Student: What is the target?

Tutor: A bacterial protein containing a FeoA-like domain, a family associated with ferrous iron transport.

Student: I have its sequence: MQAINLTDLKHGKDAQILEISKTLPGVQEKLIAMGILPGKTISLLHSFPSYVFQIGHSRFAVDHEIASAISIKMLEI

And the starting antibody Fv: VH: EVQLVESGGDLVKPGGSLKLSCAASRFTFSRSTMSWVRQTPDKRLEWVATITGGGDYTYYPDSVKGRFTISRDNAKNTLYLQMSSLRSEDTAMYYCARVAFDAMAYWGQGTSVTVSS VL: DVVMTQTPLSLPVSLGDQASISCRSSQSLLNEFGETNLHWYLQKPGQSPKVLMYKVSNRFSGVSDRFSGSGSGTDFTLKISRVEAEDLGVYFCSQAKNDTVTFGAGTKLELK

Predicted complex (target, then binder):
Amino acid sequence: MQAINLTDLKHGKDAQILEISKTLPGVQEKLIAMGILPGKTISLLHSFPSYVFQIGHSRFAVDHEIASAISIKMLEI
Amino acid sequence: EVQLVESGGDLVKPGGSLKLSCAASRFTFSRSTMSWVRQTPDKRLEWVATITGGGDYTYYPDSVKGRFTISRDNAKNTLYLQMSSLRSEDTAMYYCARVAFDAMAYWGQGTSVTVSS
Amino acid sequence: DVVMTQTPLSLPVSLGDQASISCRSSQSLLNEFGETNLHWYLQKPGQSPKVLMYKVSNRFSGVSDRFSGSGSGTDFTLKISRVEAEDLGVYFCSQAKNDTVTFGAGTKLELK
Repeated sequence: MQAINLTDLKHGKDAQILEISKTLPGVQEKLIAMGILPGKTISLLHSFPSYVFQIGHSRFAVDHEIASAISIKMLEI
Repeated sequence: EVQLVESGGDLVKPGGSLKLSCAASRFTFSRSTMSWVRQTPDKRLEWVATITGGGDYTYYPDSVKGRFTISRDNAKNTLYLQMSSLRSEDTAMYYCARVAFDAMAYWGQGTSVTVSS
Repeated sequence: DVVMTQTPLSLPVSLGDQASISCRSSQSLLNEFGETNLHWYLQKPGQSPKVLMYKVSNRFSGVSDRFSGSGSGTDFTLKISRVEAEDLGVYFCSQAKNDTVTFGAGTKLELK
């Protein structure tokens, strides 16, 4: 199965966060501080200019580089 | 070392059509949000179109919506802009850009489009 | 639409001067998620634009620390601590709030 990230998620679909890449300095720590964690269910609402996504009742906006660091697994049905 | 090379610019008459291409190399094109930005003769910059890496979502300002279509062929590492119903105000240098950090971070050298009677 | 107003339109300098370029937006660029997508670009003579700064104050990779960006809301500033010949050209700001991108008219940094 090919690895996918938040930028691959279709609008309105749910996925589970698997991991957050350490390739960008400080990104993992910032996402953790925002509550964006492995195991959370995430849905993507908008993809430009920023990636806008929802976890529970909270909405978040990140740039393309940060969205690419959020590894996901598609939720079946 | 991102490389972006635009082509297909030409002189066309009002109402005409033209398709621009942008050859991309030295980055993962299929994972990159790509845009077209134009610079008009008065040197102003105007965003024209954006497409997500997978090609699922496209975005346009009202000035070109319905007349311009951005597309991509990820197998060929090529971005396209199909322009139709061209007007004199579409005269510009057209740049291909790779989006990073929500900015137009990498730009090509441009291709010139002139719309004139 | 969000209108971006740059001042001055032309900024004559001597090498070694400090320079300050203003960008003002017609509405606040702070979004509900606490981010401000205000970016700066430099177009050197005969070249395509290049990104300098993203999200107000962050320098893009390879950009000299002589450049600094500041501001919030509707009022933003790019500063150059000591102008060098390689800094000459046209500076553009841009915004990416909501679902559009718009640019300022540019500020030409040129020798006296």

Where is the site?

Tutor: It spans loop residues such as Lys10, His11, Phe48, Pro49 and Asp63, strand residues Ser50 to Val52 and Arg59 to Val62, and helical Asp8, His64 and Glu65. Target residues are unprefixed; H: and L: mark the antibody's heavy and light chains, each numbered sequentially. Every structure and effect here comes from computer prediction rather than measurement. Each mutant is built on and compared with the incumbent, the best design so far.

Student: What does L:N98I do?

Tutor: It is predicted to be tolerated, without gain, so the starting design stays. In CDR-L3, asparagine and isoleucine both merely graze Phe48 and Pro49, which suggests polarity matters little here.

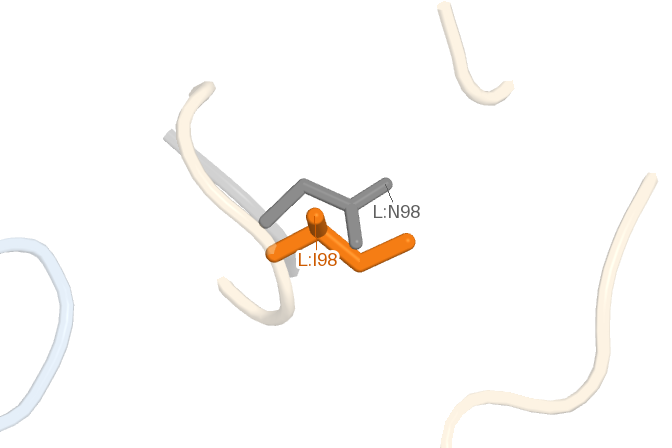
L:N98I, with no target residue near enough to draw; close-ups show old side chains in gray, new in orange and target residues in blue. Throughout, dashed lines are the polar contacts of just the one model drawn; the discussion ignores those that don't recur across predictions.

Student: And H:V99Y?

Tutor: This mutant is more likely to bind, by the model, and becomes the incumbent. The CDR-H3 valine has no steady target contact, whereas tyrosine reaches Phe48. Aromatic packing seems to outweigh losing the contact between H:Trp47 and Phe48 and the hydrogen bond from L:Asn37 to Ser50.

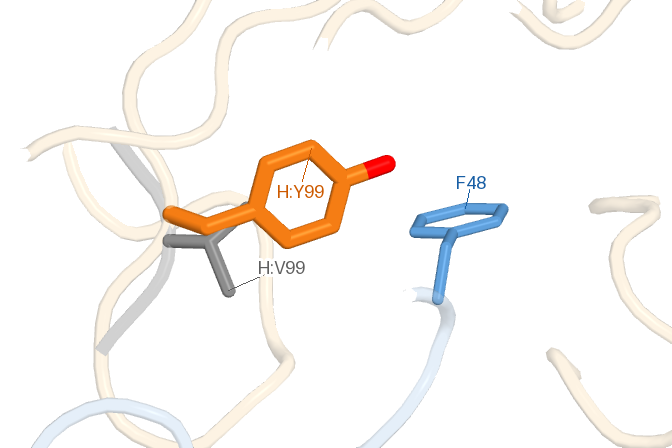
H:V99Y beside Phe48.

Student: What about H:S32T with H:Y59H?

Tutor: The pair is predicted to be damaging and is dropped. H:Ser32 in CDR-H1 only brushes His64, while H:Tyr59 in CDR-H2 rests against Phe48. The mutant has no reliable placement, and neither substitution can be blamed separately.

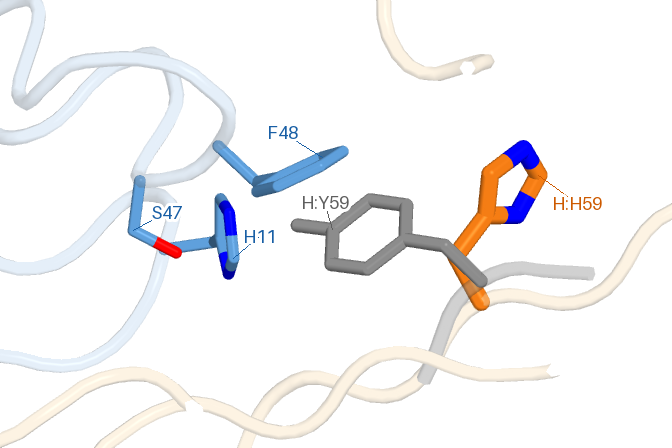
H:Y59H with His11, Ser47 and Phe48.

Student: How does H:T28N fare?

Tutor: The prediction is neutral, leaving the incumbent in place. Either small polar residue just skims Gln2 from CDR-H1, so little seems at stake.

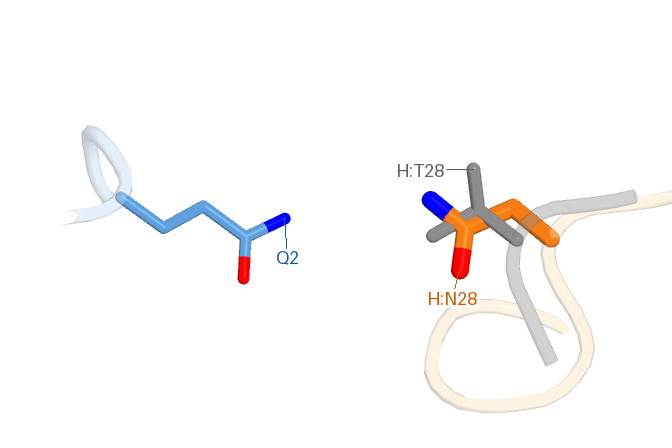
H:T28N near Gln2.

Student: L:F33R?

Tutor: Binding becomes far less likely, by the model. This CDR-L1 phenylalanine lies across Val52, Arg59, Phe60 and Ala61. Arginine gives no dependable pose, plausibly because it puts positive charge on a largely nonpolar patch beside Arg59.

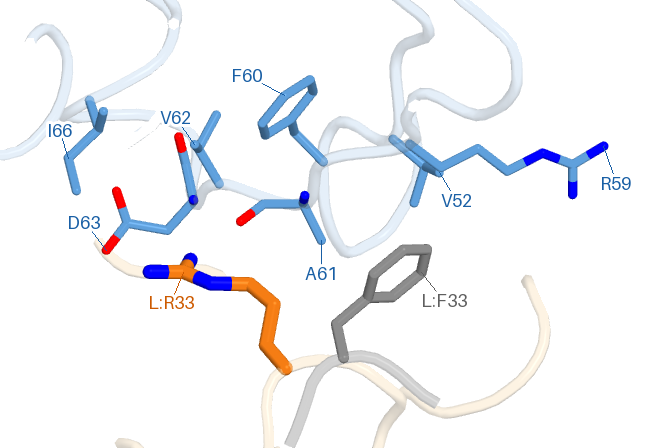
L:F33R with Val52, Arg59, Phe60 and Ala61.

Student: What happens with H:Y99A?

Tutor: It is predicted to be damaging, so tyrosine stays. The complex becomes uncertain; presumably alanine, like the original valine, is too short to reach Phe48 from CDR-H3.

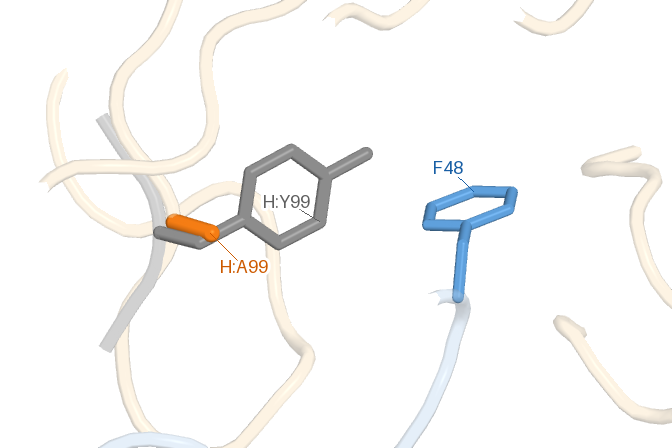
H:Y99A beside Phe48.

Student: And H:T50K?

Tutor: That substitution is predicted to be severely damaging. The compact CDR-H2 threonine sits against Phe48. A long, charged lysine probably crowds that spot, though the model offers no trustworthy arrangement to inspect.

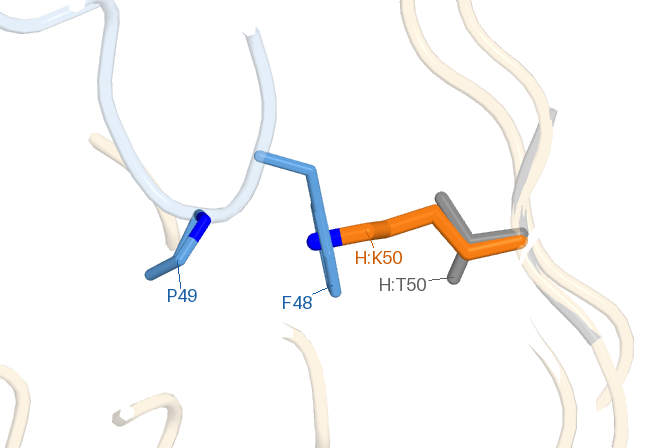
H:T50K laid onto the earlier design's pose, with Phe48 and Pro49.

Student: What of H:Y59R?

Tutor: The mutant is less likely to bind, by the model, and cannot be placed with confidence. Arginine can stack on aromatic rings, but apparently makes a poor replacement for tyrosine against Phe48.

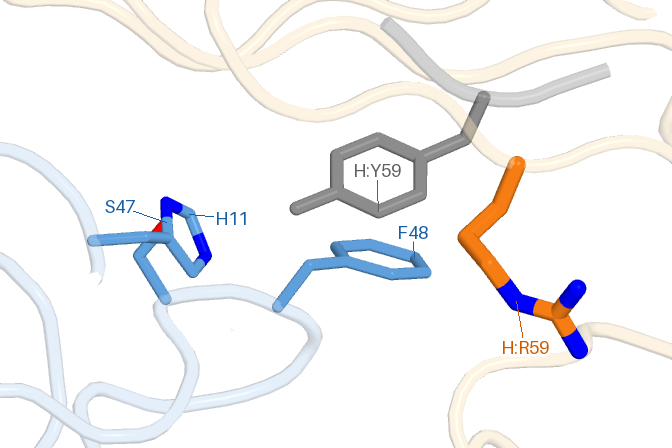
H:Y59R with His11, Ser47 and Phe48.

Student: H:G53N?

Tutor: It is predicted to be advantageous and joins H:V99Y in the incumbent. The CDR-H2 glycine makes no consistent contact; asparagine lightly touches Thr7, Asp8, Tyr51 and His64, and L:Asn37 regains its hydrogen bond to Ser50. An amide may suit these polar surroundings, but such faint contacts only partly explain the gain.

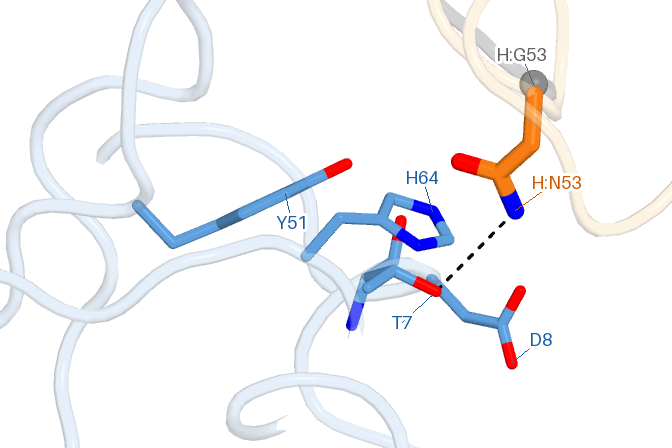
H:G53N among Thr7, Asp8, Tyr51 and His64.

Student: How about H:Y59A?

Tutor: The model finds it much less likely to bind and settles on no pose. Alanine removes the ring that meets Phe48, probably leaving a gap.

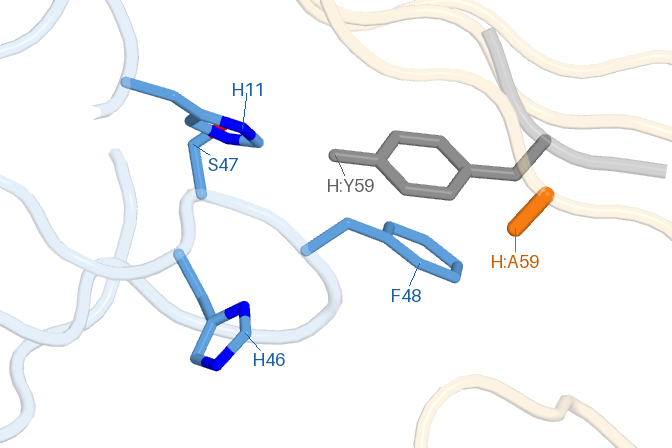
H:Y59A with His11, His46, Ser47 and Phe48.

Student: And H:Y57F together with H:D102R?

Tutor: Together they are predicted to be highly damaging. H:Tyr57 in CDR-H2 leans on His11 and hydrogen-bonds to its backbone. H:Asp102 in CDR-H3 contacts Asp63 and hydrogen-bonds to Ser50 and the His64 backbone. Losing the hydroxyl or reversing the charge could each hurt; the paired mutant, with its unresolved pose, cannot separate them.

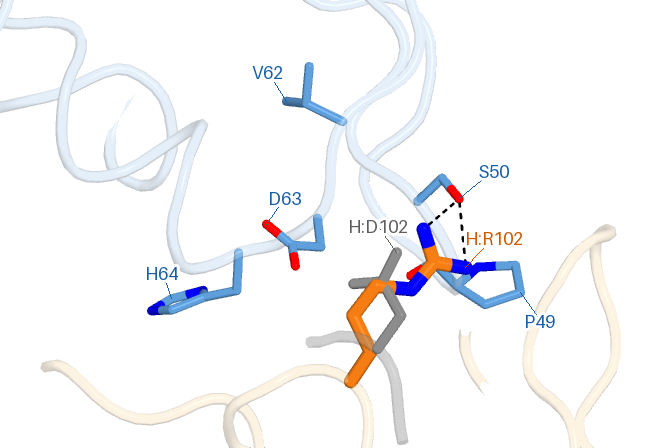
H:D102R with Pro49, Ser50, Asp63 and His64.

Student: What does H:Y59R do now that H:Asn53 is present?

Tutor: Here it is predicted to be severely damaging. Again tyrosine's packing on Phe48 gives way to an uncertain complex. The contacts don't explain why the drop is larger.

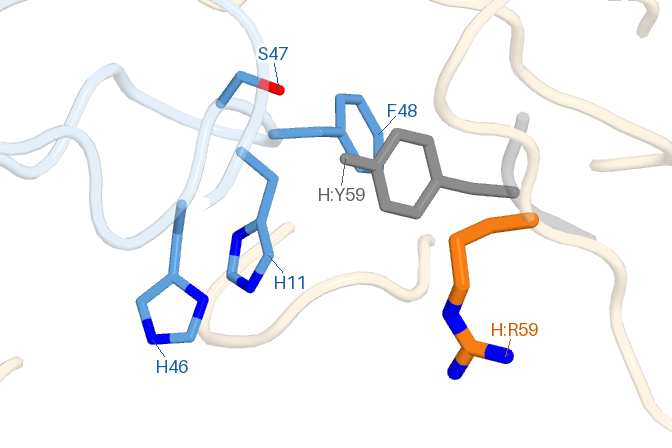
H:Y59R with His11, His46, Ser47 and Phe48.

Student: H:T52S?

Tutor: This mutant is less likely to bind, by the model. Both residues graze Ser47 from CDR-H2. H:Asn53 gains a hydrogen bond to the Thr7 backbone, while H:Asp102 loses its bond to the His64 backbone. Threonine's methyl may help position the loop, but the cause is unclear.

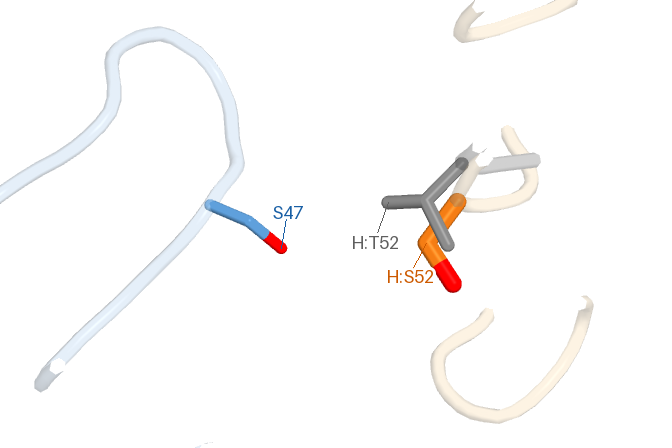
H:T52S near Ser47.

Student: What about H:Y59V?

Tutor: Valine is predicted to be damaging, and yields no convincing pose. Hydrophobicity alone seems insufficient: Phe48 appears to need tyrosine's reach and flat face.

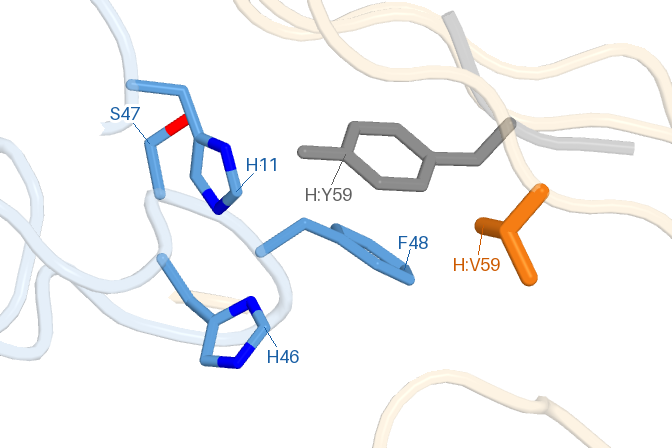
H:Y59V with His11, His46, Ser47 and Phe48.

Student: And H:Y57W?

Tutor: By the model, binding is much less likely. Tryptophan is bulkier and lacks the hydroxyl, so it probably cannot reproduce tyrosine's packing and backbone hydrogen bond at His11. Its own placement is uncertain.

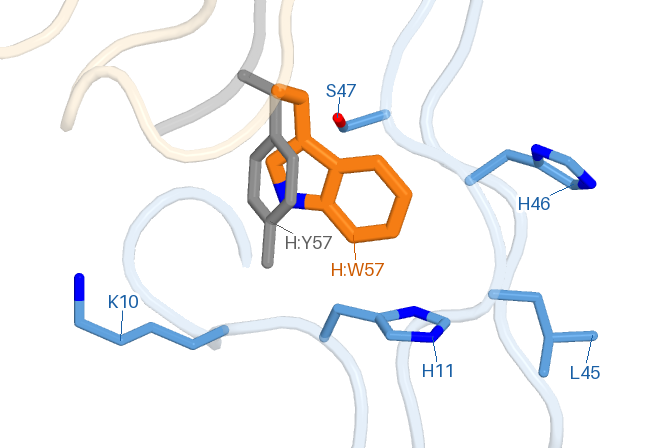
H:Y57W with Lys10, His11, His46 and Ser47.

Student: How does L:D99V fare?

Tutor: It is predicted to be strongly damaging, so the incumbent stands. The aspartate only brushes Phe48 and Pro49, which hardly explains why valine leaves no reliable pose. Perhaps aspartate supports the shape of CDR-L3.

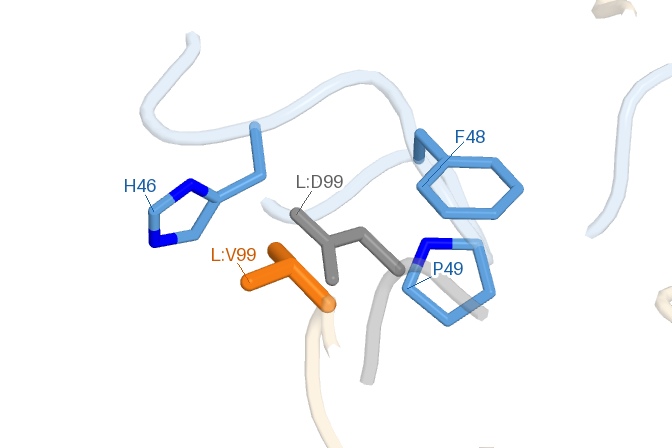
L:D99V with His46, Phe48 and Pro49.

Student: What about H:A100S with L:T100I?

Tutor: The combination is predicted to be advantageous, and both are carried forward. In CDR-H3, alanine skims Glu65, whereas serine's hydroxyl hydrogen-bonds to it. The CDR-L3 position has no steady target contact before or after, though neighbouring L:Asp99 now packs against Phe48. L:Asn37 loses its bond to Ser50. Neither substitution can take the credit alone.

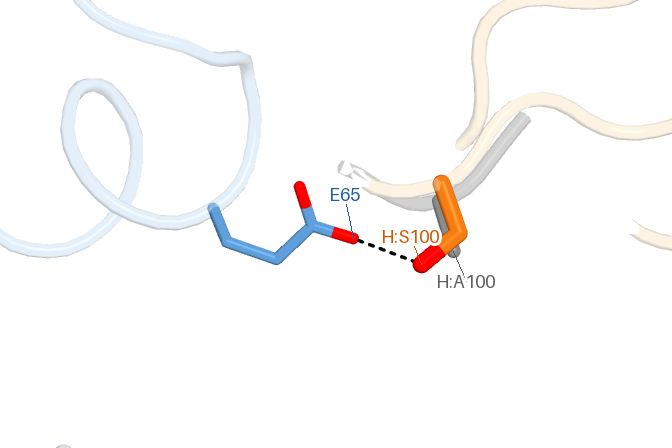
H:A100S beside Glu65.

Student: And L:N37H?

Tutor: This mutant is more likely to bind, by the model, and becomes the incumbent. The CDR-L1 asparagine by now only grazes Pro49 and Ser50; histidine packs against Pro49. That ring-to-ring contact may outweigh the loss of H:Asp102's hydrogen bond to Ser50.

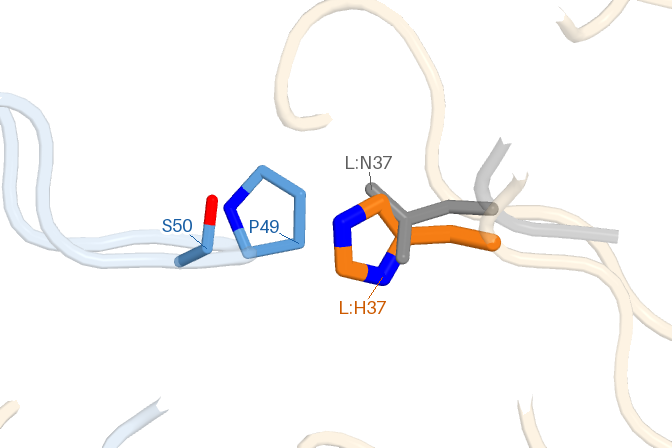
L:N37H with Pro49 and Ser50.

Student: Which design is best overall?

Tutor: This incumbent, carrying H:G53N, H:V99Y, H:A100S, L:N37H and L:T100I. It is far more likely to bind than the start, by the model, though its interface is only moderately confident.

Its sequence is: VH: EVQLVESGGDLVKPGGSLKLSCAASRFTFSRSTMSWVRQTPDKRLEWVATITNGGDYTYYPDSVKGRFTISRDNAKNTLYLQMSSLRSEDTAMYYCARYSFDAMAYWGQGTSVTVSS VL: DVVMTQTPLSLPVSLGDQASISCRSSQSLLNEFGETHLHWYLQKPGQSPKVLMYKVSNRFSGVSDRFSGSGSGTDFTLKISRVEAEDLGVYFCSQAKNDIVTFGAGTKLELK

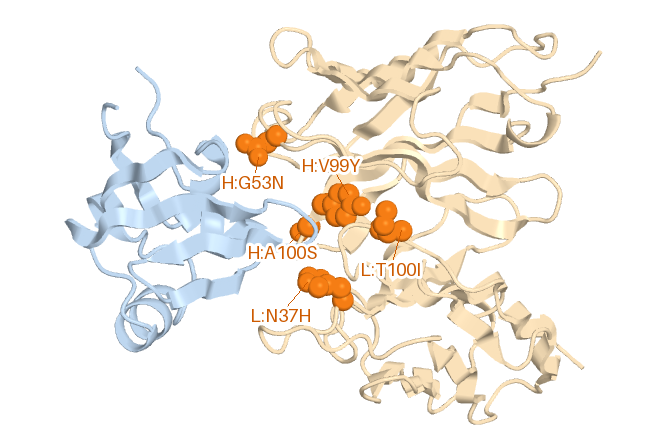
The final complex, target pale blue and binder pale orange, with side chains that differ from the start as orange spheres.

Student: So what does this target want from a binder?

Tutor: The predictions favor surrounding Phe48 with aromatic H:Tyr59 and H:Tyr99 and compact H:Thr50. They also favor L:Phe33 over the strand patch around Phe60, H:Tyr57 at His11 and L:His37 against Pro49.

Polar partners complete the modelled interface. H:Asn53 lies near Asp8, and H:Ser100 hydrogen-bonds to Glu65. Salt bridges join H:Arg31 to Asp8, H:Asp56 to Lys10, L:Glu32 to Arg59 and L:Lys55 to Asp63, although no mutant tests them.

The predictions argue against shrinking the tyrosines around Phe48, putting long positive side chains at H:50, H:59 or L:33, or enlarging H:Tyr57. They also favor keeping H:Thr52 and L:Asp99, since a light contact does not make a residue safe to replace.